Designing an antibody Fv against Mycoplasma genitalium MG141.1

Our target is the uncharacterized protein MG141.1 from Mycoplasma genitalium: MQLITRLCLLTRKHFVKRELLRLVKLDNQLEIDLNQNLKGRGYYLSVFGLKLDKKHLKAVVEKHLKVSCNDAKLTAMITALQQLAQDEKK

Our starting Fv, numbered sequentially along each chain, is: VH: QVQLVQSGAEVKKPGASVKVSCKASGYTFTTYFMNWMRQAPGQGLEWMGWINPLTGYTTYADKFQGRVTFTLDTSISTAYMELSRLRSDDTAVYYCARIVILRGRTLDYWGQGTLVTVSS VL: DVVMTQSPLSLPVTLGQPASISCRSSQSLLSDDGYSYLHWYLQKPGQSPQLLIYLASSRFSGVPDRFSGSGSGTDFTLKISRVEAEDVGVYYCMQNNQVPLTFGQGTKLEIK

Computed backbone of the complex, before any changes:
Amino acid sequence: MQLITRLCLLTRKHFVKRELLRLVKLDNQLEIDLNQNLKGRGYYLSVFGLKLDKKHLKAVVEKHLKVSCNDAKLTAMITALQQLAQDEKK
Amino acid sequence: QVQLVQSGAEVKKPGASVKVSCKASGYTFTTYFMNWMRQAPGQGLEWMGWINPLTGYTTYADKFQGRVTFTLDTSISTAYMELSRLRSDDTAVYYCARIVILRGRTLDYWGQGTLVTVSS
Amino acid sequence: DVVMTQSPLSLPVTLGQPASISCRSSQSLLSDDGYSYLHWYLQKPGQSPQLLIYLASSRFSGVPDRFSGSGSGTDFTLKISRVEAEDVGVYYCMQNNQVPLTFGQGTKLEIK
Repeated sequence: MQLITRLCLLTRKHFVKRELLRLVKLDNQLEIDLNQNLKGRGYYLSVFGLKLDKKHLKAVVEKHLKVSCNDAKLTAMITALQQLAQDEKK
Repeated sequence: QVQLVQSGAEVKKPGASVKVSCKASGYTFTTYFMNWMRQAPGQGLEWMGWINPLTGYTTYADKFQGRVTFTLDTSISTAYMELSRLRSDDTAVYYCARIVILRGRTLDYWGQGTLVTVSS
Repeated sequence: DVVMTQSPLSLPVTLGQPASISCRSSQSLLSDDGYSYLHWYLQKPGQSPQLLIYLASSRFSGVPDRFSGSGSGTDFTLKISRVEAEDVGVYYCMQNNQVPLTFGQGTKLEIK
């Protein structure tokens, strides 16, 4: 079986999908694609990239999703993803 | 300690609705998807769907689409499952369970279950 | 939908002896990330299910090492090297490679 890689939005490096969280934009809202099968353009974040500074992460995500940096929902999403990466990789 | 505490047993008549609650503690409620399953008496487990408590995004199993609704009250770290137009074959124990994304999207902690009995 | 088939459905075992449970899926559970998305749960009498093995072979935290999982693709096995009284209950395999999530019928392990 051929392993599929994706470019991590945060690090600009390629990772296999098991090392990545897939986000998709649904109805102008960012959603975690739990089974990596939701329709739409995927944005891939590595656990490595989620350790970066929150301000930097927001700027990168806003650039690619073209959403305001004042979006409380974006801030909550980034915070939740960082917490998830910390909790599950311990 | 992670804990999911569900509401108590319910007895309903056919055609009614039931709403089961699942109160989470010991972790950040909005970080983990909440999953719902059921188990009819003497039967195996059946998946009903999940909800992302951060966004409210839901996925329902096709079998329950149109009859089930997942909702949240994040201020009290509680998820709800409502099943409408109940039938006798909806008699089951209903479970909530937390999804751990980076460990295979598995169900690491489960509520104690809520028996819903549907009888005339 | 992916159909999960367990065998045996009833498993009487003498204390201290090994036990083996098979799970077969109607479609491959091997993802393009190299893992098989097959997990094992134990439901002890009167309790909710608890996770034993995830991703075919990884033991969940606190699970004794007498439990082991193996297999890939469509054929999976859960082994208990020496059955103890606390191992009594119904064992389920579950796949989440595809939505909807599906479970095997269960294998009831009993002490004979």

Every structure here is predicted, and every verdict on binding is computed from those models rather than measured.

1. With the starting design as the reference, we begin with VH p.Asn52Arg in CDR-H2, where the asparagine hydrogen-bonds to target Glu31. The change is predicted to be severely damaging, and no reliable binding arrangement emerges. Although arginine complements glutamate in charge, it is probably too long for a spot that suits a short amide.

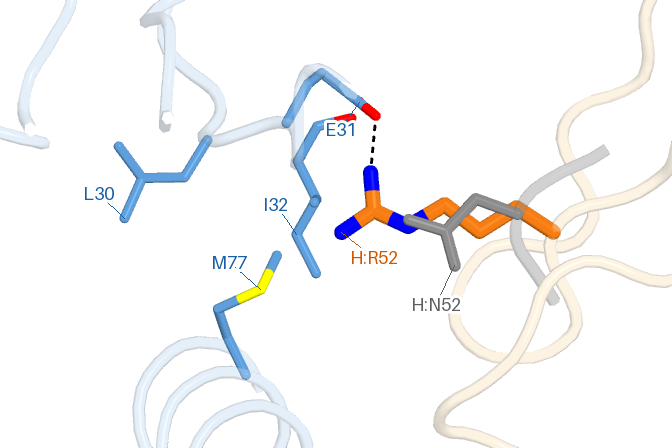
VH p.Asn52Arg with target Leu30, Glu31, Ile32 and Met77, showing the old side chain in gray, the new in orange and target residues in blue. Only one of the repeated predictions is pictured each time, with dashes for its possible hydrogen bonds; some don't hold up in repeat predictions, and the text doesn't count them.

2. Next comes VH p.Ile101Glu in CDR-H3. The isoleucine rests against target Leu34 and Leu84, while its backbone hydrogen-bonds to target Glu88. This is predicted to be highly damaging, leaving the docking uncertain. The likely cost is placing a charge between hydrophobic side chains.

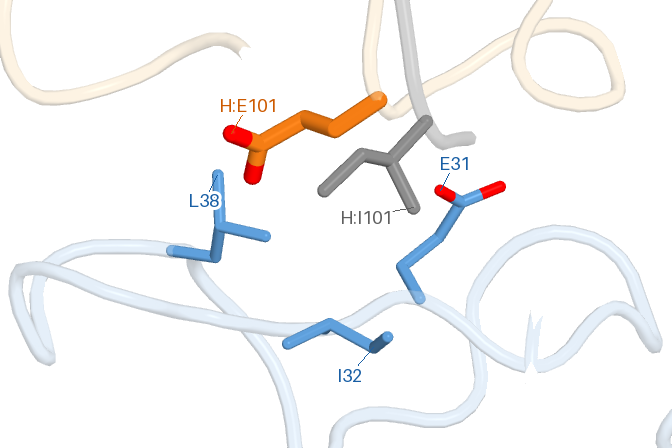
VH p.Ile101Glu with target Glu31, Ile32 and Leu38, the old binder superimposed on the new pose.

3. This variant combines VH p.Phe33Tyr with VL p.Asp32Tyr, p.Asn96His and p.Gln98Thr. VH Phe33 contacts target Ile32 and Leu34, and VL Asp32 touches target Ile4 and forms a salt bridge with target Lys17. VL Asn96 makes a backbone hydrogen bond to target Asn35, which VL Gln98 grazes. The set is predicted to be strongly damaging. No dependable complex results; losing the salt bridge may contribute, but we cannot single out one change.

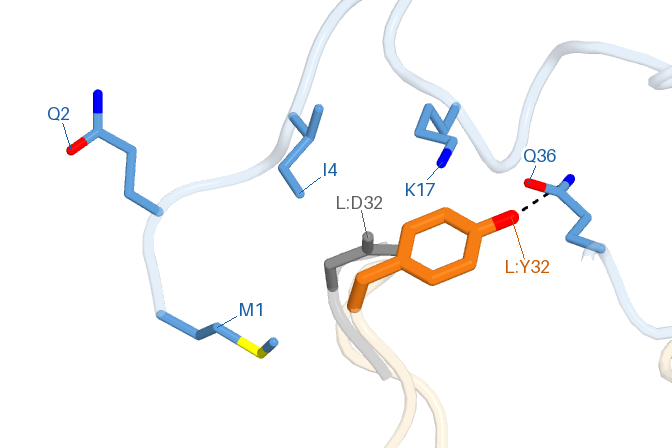
VL p.Asp32Tyr with target Met1, Ile4, Lys17 and Gln36.

4. Now take VH p.Tyr57Arg, replacing a CDR-H2 ring that lies against target Leu26, Glu31 and Leu38. It is predicted to be very damaging, and the Fv cannot be placed with confidence. Presumably the leucines favor a broad aromatic face over a flexible, charged chain.

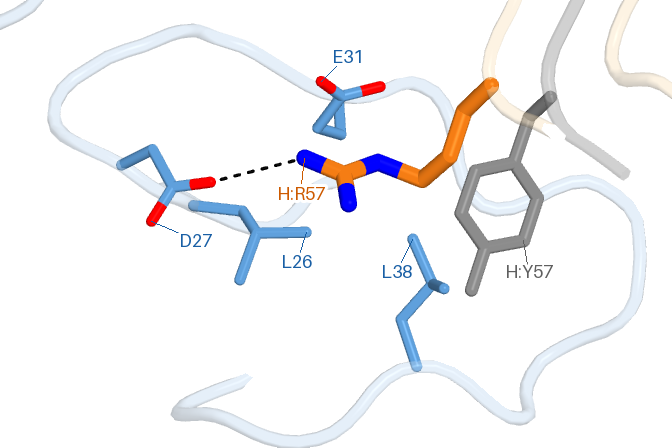
VH p.Tyr57Arg with target Leu26, Asp27, Glu31 and Leu38.

5. In CDR-L1, VL p.Leu30Ile alters a residue touching target Met1. The swap is predicted to be tolerated, with essentially no difference, so the reference stays. Isoleucine keeps that contact, suggesting that either hydrophobic shape serves. Elsewhere, VH Arg103 comes close to the like-charged target Lys90.

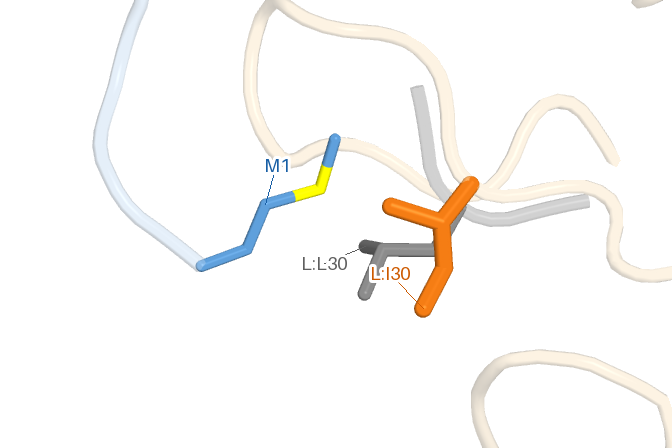
VL p.Leu30Ile with target Met1.

6. Here VH p.Tyr57Arg and p.Leu102Trp join VL p.Asp33Glu and p.Tyr35Phe. VH Tyr57 covers target Leu26, Glu31 and Leu38; VH Leu102 meets target Leu21, Leu84 and Glu88; both VL residues touch target Arg18. Together they are predicted to be severely damaging, with no trustworthy pose. The arginine change has that effect alone, so we learn little about its companions.

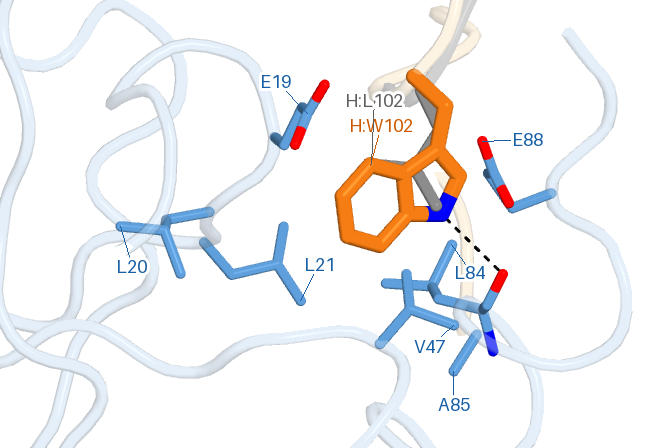
VH p.Leu102Trp with target Leu21, Val47, Leu84 and Glu88.

7. Consider VH p.Asn52Ile, p.Arg103Lys and p.Arg105Thr with VL p.Asn96Thr. VH Asn52 hydrogen-bonds to target Glu31, and VH Arg103 brushes target Glu88 and Lys90. VH Arg105 lies on target Leu34 and, like the VL Asn96 backbone, bonds to target Asn35. This variant is predicted to be highly damaging. Its geometry is unresolved, so the loss of side-chain hydrogen bonds is only a plausible explanation.

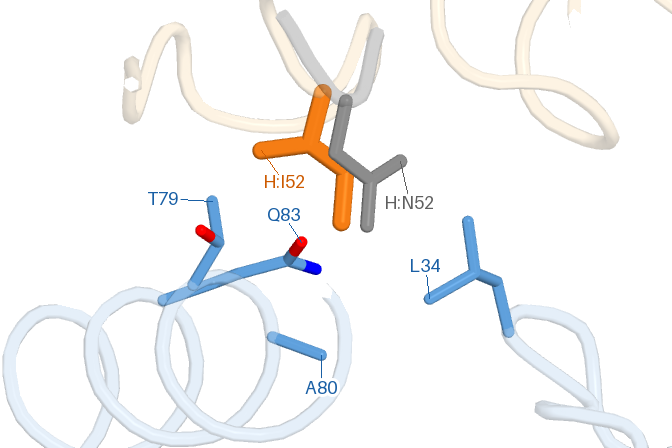
VH p.Asn52Ile with target Leu34, Thr79, Ala80 and Gln83, the old binder overlaid on the new pose.

8. VL p.Leu101Pro changes a CDR-L3 residue that has no consistent contact with the target. It is predicted to be strongly advantageous and becomes the reference. Proline makes no regular contact either, although VH Arg103 gains a hydrogen bond to the backbone of target Lys90. The contacts hardly explain so large a gain; proline may restrain the loop or adjust how VL sits against VH.

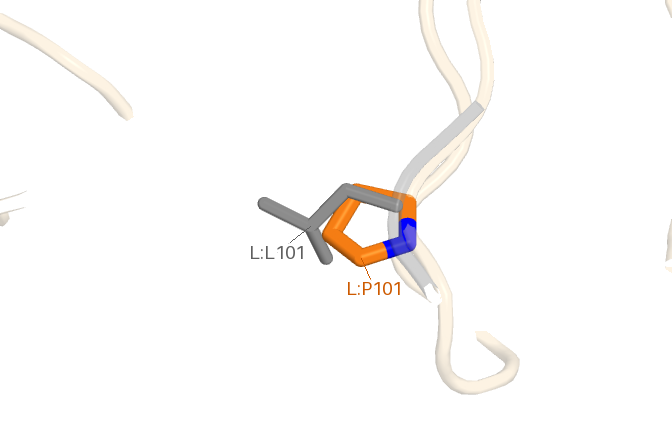
VL p.Leu101Pro, with no target residue near enough to draw.

9. On that background we try VH p.Leu102Trp alone, where leucine now touches target Leu21 and Glu88. The change is predicted to be tolerated, roughly neutral, and is not retained. Tryptophan keeps those partners, reaches target Val47 and hydrogen-bonds to the backbone of target Leu84. There seems to be room for it, but losses elsewhere, including a backbone bond between VL Asp32 and target Ile4, may cancel the benefit.

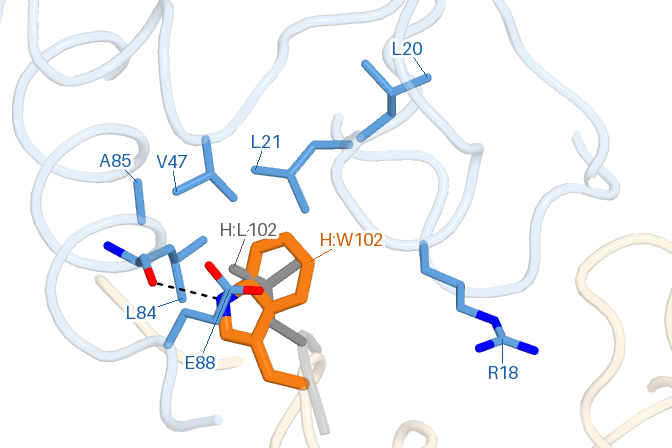
VH p.Leu102Trp with target Arg18, Leu21, Val47, Leu84 and Glu88.

10. We next pair VH p.Tyr57Arg with VH p.Ile101Leu. The tyrosine contacts target Leu26, Glu31 and Leu38, and the isoleucine target Leu21 and Leu34. The pair is predicted to be very damaging and yields no convincing complex. Replacing the tyrosine could account for this, leaving the effect of leucine unknown.

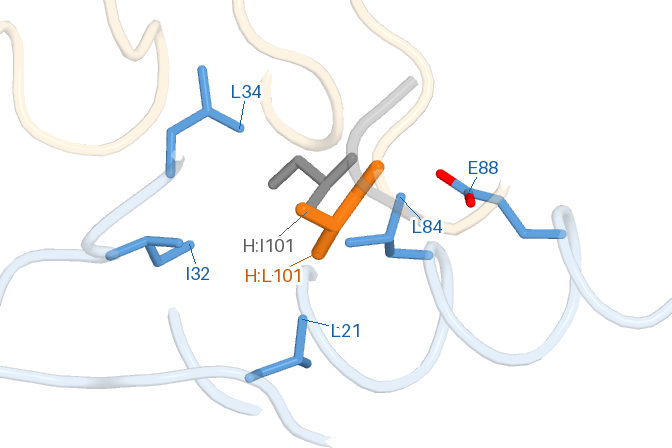
VH p.Ile101Leu with target Leu21, Ile32, Leu34, Leu84 and Glu88.

11. VL p.Asp33Tyr replaces an aspartate that only skims target Leu3, Lys17 and Arg18. It is predicted to be severely damaging. Tyrosine contacts target Ile4 and hydrogen-bonds to target Lys17, but VH Tyr32 loses its hydrogen bond to target Asp87, and VH Tyr57 leaves target Leu38. The acid may matter near this basic patch even without a salt bridge, or the ring may shift the whole Fv.

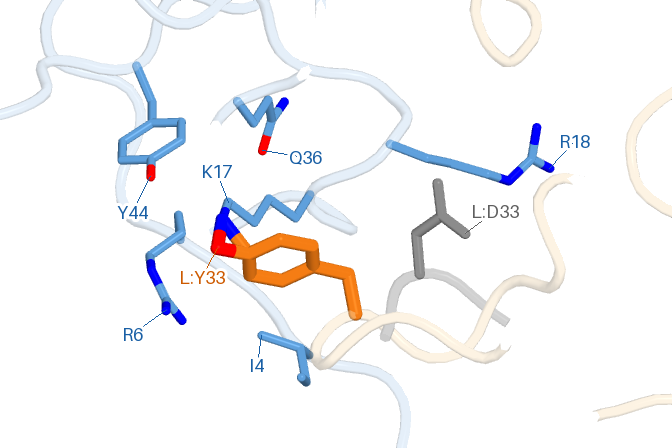
VL p.Asp33Tyr with target Ile4, Arg6, Lys17 and Arg18.

12. VH p.Tyr57Arg returns alone, now with VL Pro101 in the reference. The ring still sits on target Leu26, Glu31 and Leu38. Again the change is predicted to be highly damaging, with no well-defined docking. The proline evidently does not compensate for exchanging this aromatic surface for a charge.

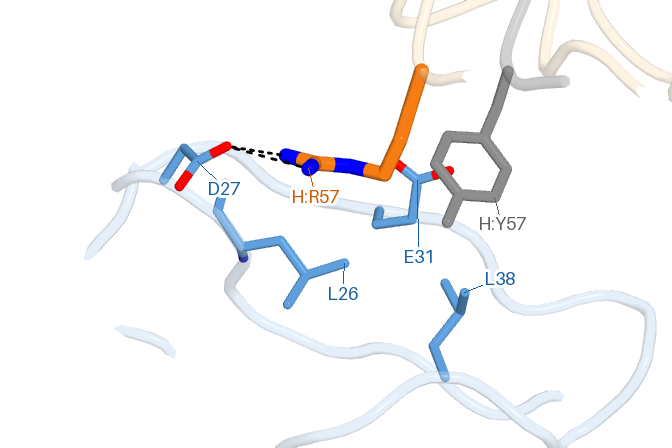
VH p.Tyr57Arg alongside target Leu26, Asp27, Glu31 and Leu38.

13. VL p.Asp33Val puts a small hydrophobic residue where aspartate lightly touches target Leu3, Lys17 and Arg18. This is predicted to be strongly damaging. Valine nestles against target Val16, Lys17 and Arg18, yet VH again loses the hydrogen bond to target Asp87 and the tyrosine contact with target Leu38. Since small and large replacements both suffer, the missing negative charge is the simplest shared explanation.

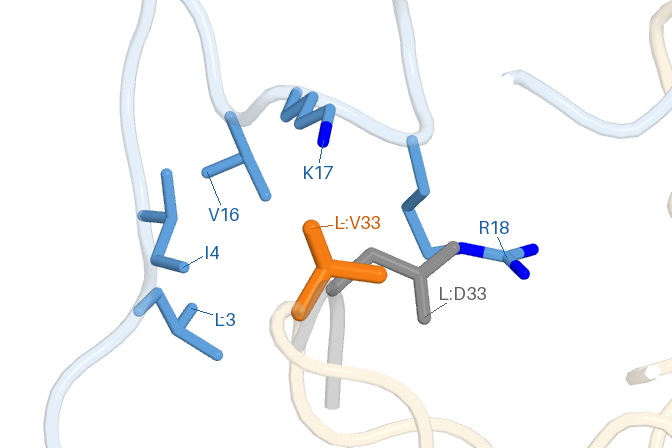
VL p.Asp33Val with target Leu3, Ile4, Val16, Lys17 and Arg18.

14. Now VH p.Leu54Met and p.Ile101Tyr accompany VL p.Asp32Glu and p.Asn96Thr. VH Leu54 touches target Ala76 and Met77, and VH Ile101 target Leu21 and Leu34. VL Asp32 engages target Ile4 and Lys17, while VL Asn96 grazes target Asn35. The combination is predicted to be very damaging. Methionine meets target Met77 and Ala80, and tyrosine adds target Ile32 and hydrogen bonds to the target backbone at Arg22 and Asp33. Both VL positions keep their partners. These contacts do not explain the decline or identify its source.

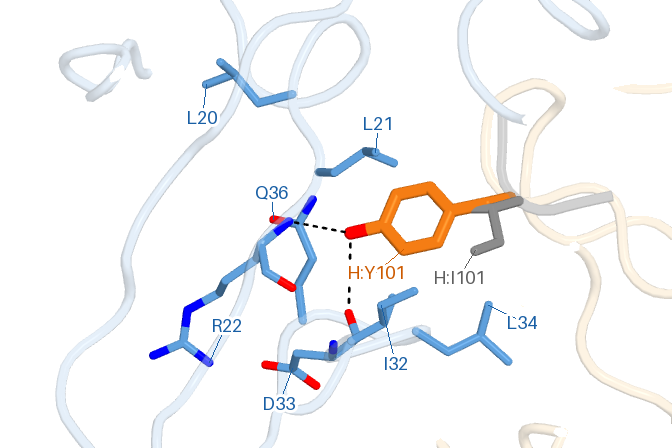
VH p.Ile101Tyr with target Leu21, Arg22, Ile32, Asp33 and Leu34.

15. The next pair is VH p.Arg105His and VL p.Tyr35Glu. The arginine lies along target Leu34 and hydrogen-bonds to target Asn35; the tyrosine leans on and bonds to target Arg18. Together they are predicted to be severely damaging. Histidine contacts target Leu34 and bonds to its backbone but loses Asn35. Glutamate forms a salt bridge with target Arg18, while VL Asp32 loses its bridge to target Lys17. The new ion pair apparently cannot cover the losses, though either change could be responsible.

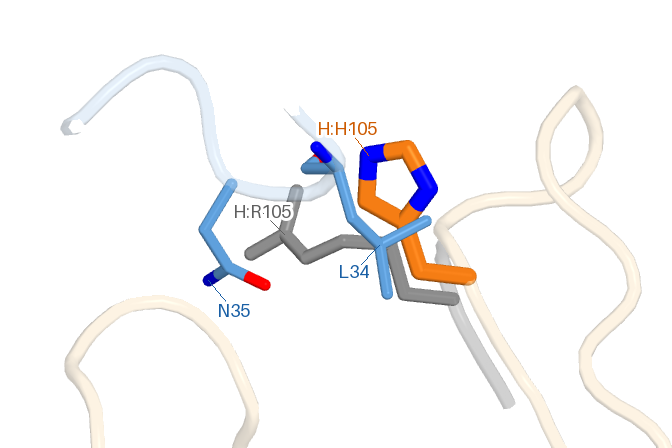
VH p.Arg105His with target Leu34 and Asn35.

16. We turn to VH p.Tyr32Lys with VH p.Val100Leu. The CDR-H1 tyrosine touches target Leu84 and hydrogen-bonds to target Asp87; the valine has no persistent target partner. This variant is predicted to be slightly advantageous, and both changes enter the reference. Lysine forms salt bridges with target Asp87 and Glu88, and leucine reaches that same glutamate. Matching this acidic helix end plausibly helps, but neither change is tested alone.

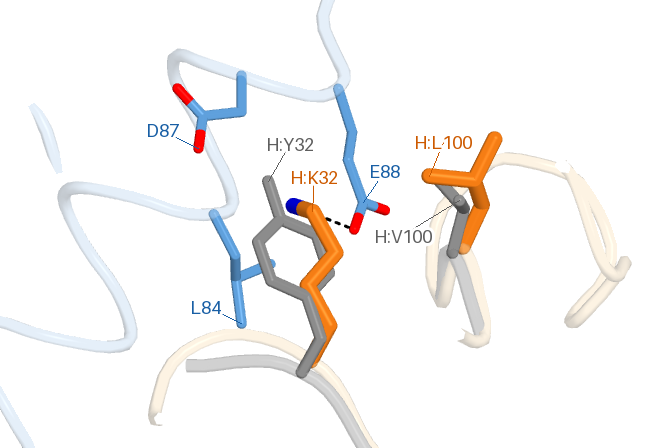
VH p.Tyr32Lys and p.Val100Leu with target Leu84, Asp87 and Glu88.

17. VL p.Ser31Asp adds an acid to CDR-L1, where serine makes no lasting target contact. It is predicted to be damaging, so the reference stands. Aspartate does form a salt bridge with target Lys17. However, VH Trp50 loses target Asn35, and VH Arg103 gives up a bond to the backbone of target Lys89 while approaching the positive target Lys90. Those distant costs may outweigh the local gain.

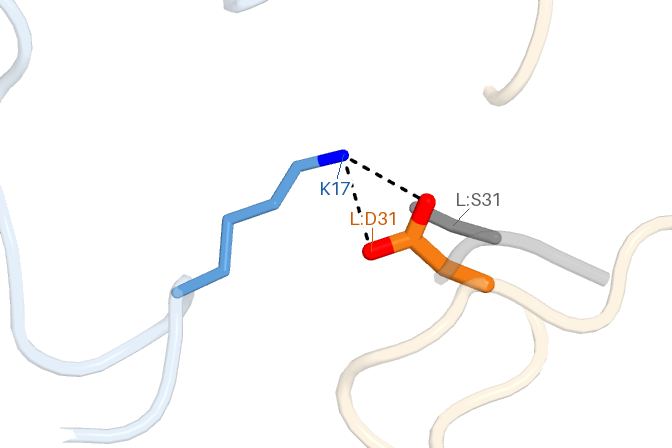
VL p.Ser31Asp with target Lys17.

18. VL p.Ser31Asp now comes with VL p.Asn96Thr, p.Asn97Leu and p.Pro100Thr in CDR-L3. Both asparagines just brush target Asn35, while the serine and proline lack regular target contacts. The set is predicted to be advantageous and becomes the reference. VL Asp31 pairs with target Lys17, VL Asp32 switches its salt bridge to target Arg6, and VH Arg103 keeps its bond to target Lys89. VL Thr96 still grazes target Asn35, and the other new CDR-L3 residues have no stable target partner. Since the aspartate alone is unfavorable, the CDR-L3 changes probably help indirectly, though we cannot say which matters.

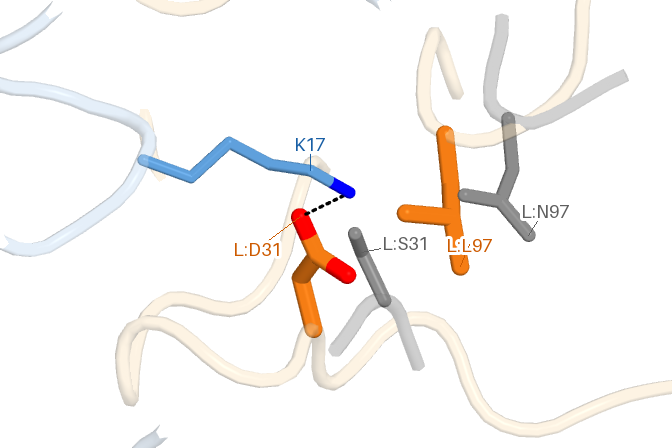
VL p.Ser31Asp and p.Asn97Leu with target Lys17.

19. VH p.Arg103Trp and p.Arg105Phe place aromatic rings in CDR-H3. The first arginine hydrogen-bonds to the backbone of target Lys89, and the second lies against target Leu34 and Asn35. This is predicted to be highly damaging and is not kept. With no credible pose to inspect, we can only suspect that rigid rings substitute poorly for flexible, charged side chains at one or both positions.

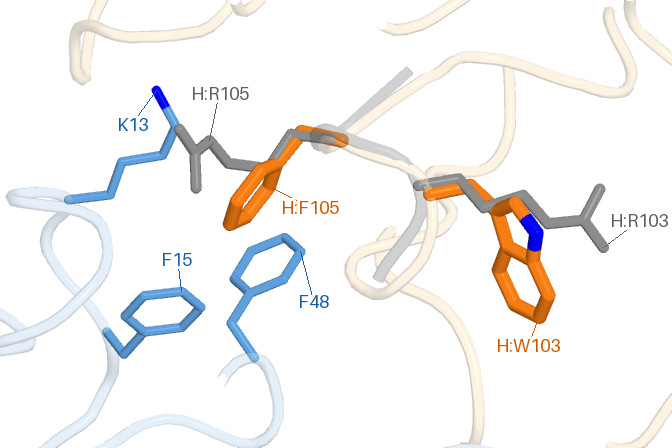
VH p.Arg103Trp and p.Arg105Phe with target Lys13, Phe15 and Phe48, the old binder superimposed on the new pose.

The best design overall is variant 18, with a confidently modelled interface and a large predicted advantage over the start. It carries VH p.Tyr32Lys and p.Val100Leu, plus VL p.Ser31Asp, p.Asn96Thr, p.Asn97Leu, p.Pro100Thr and p.Leu101Pro.

Its sequence is: VH: QVQLVQSGAEVKKPGASVKVSCKASGYTFTTKFMNWMRQAPGQGLEWMGWINPLTGYTTYADKFQGRVTFTLDTSISTAYMELSRLRSDDTAVYYCARILILRGRTLDYWGQGTLVTVSS VL: DVVMTQSPLSLPVTLGQPASISCRSSQSLLDDDGYSYLHWYLQKPGQSPQLLIYLASSRFSGVPDRFSGSGSGTDFTLKISRVEAEDVGVYYCMQTLQVTPTFGQGTKLEIK

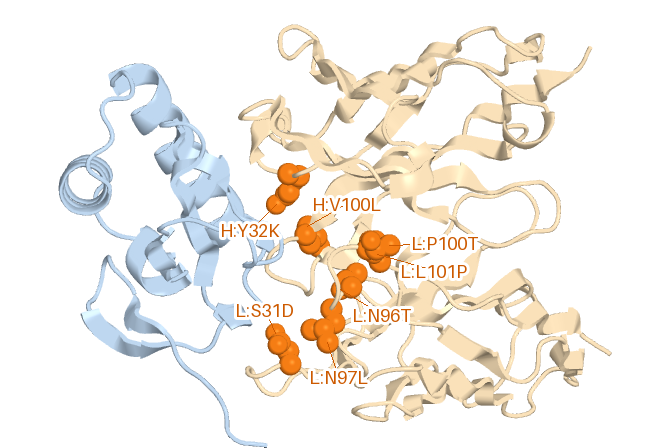
The whole final complex, with the target pale blue, the binder pale orange and side chains that differ from the start as orange spheres.

So what does this target want? At the center, the predictions favor hydrophobic side chains: VH Phe33, Trp50, Ile99 and Ile101 around target Leu34, and leucine or tryptophan at VH 102 against target Leu21. Beside them, they favor aromatic VH Tyr57 over target Leu26 and Leu38, with short, polar VH Asn52 and Thr55 bonding to target Glu31.

Around the edge, the favored design matches charges. VH Lys32 faces target Asp87 and Glu88, while VL Asp31, Asp32 and Asp33 sit by the target's basic Arg6, Lys17 and Arg18. It also keeps VH Arg103 on the target's tail and VH Arg105 by target Leu34 and Asn35. Away from direct contact, proline at VL 101 gives the clearest predicted gain.

The predictions argue against arginine at VH 52 or 57, an acid at VH 101, valine or tyrosine at VL 33, and aromatic rings at VH 103 and 105 together. They also caution against trusting a new salt bridge by itself, since its value appears to depend on what happens across the rest of the interface.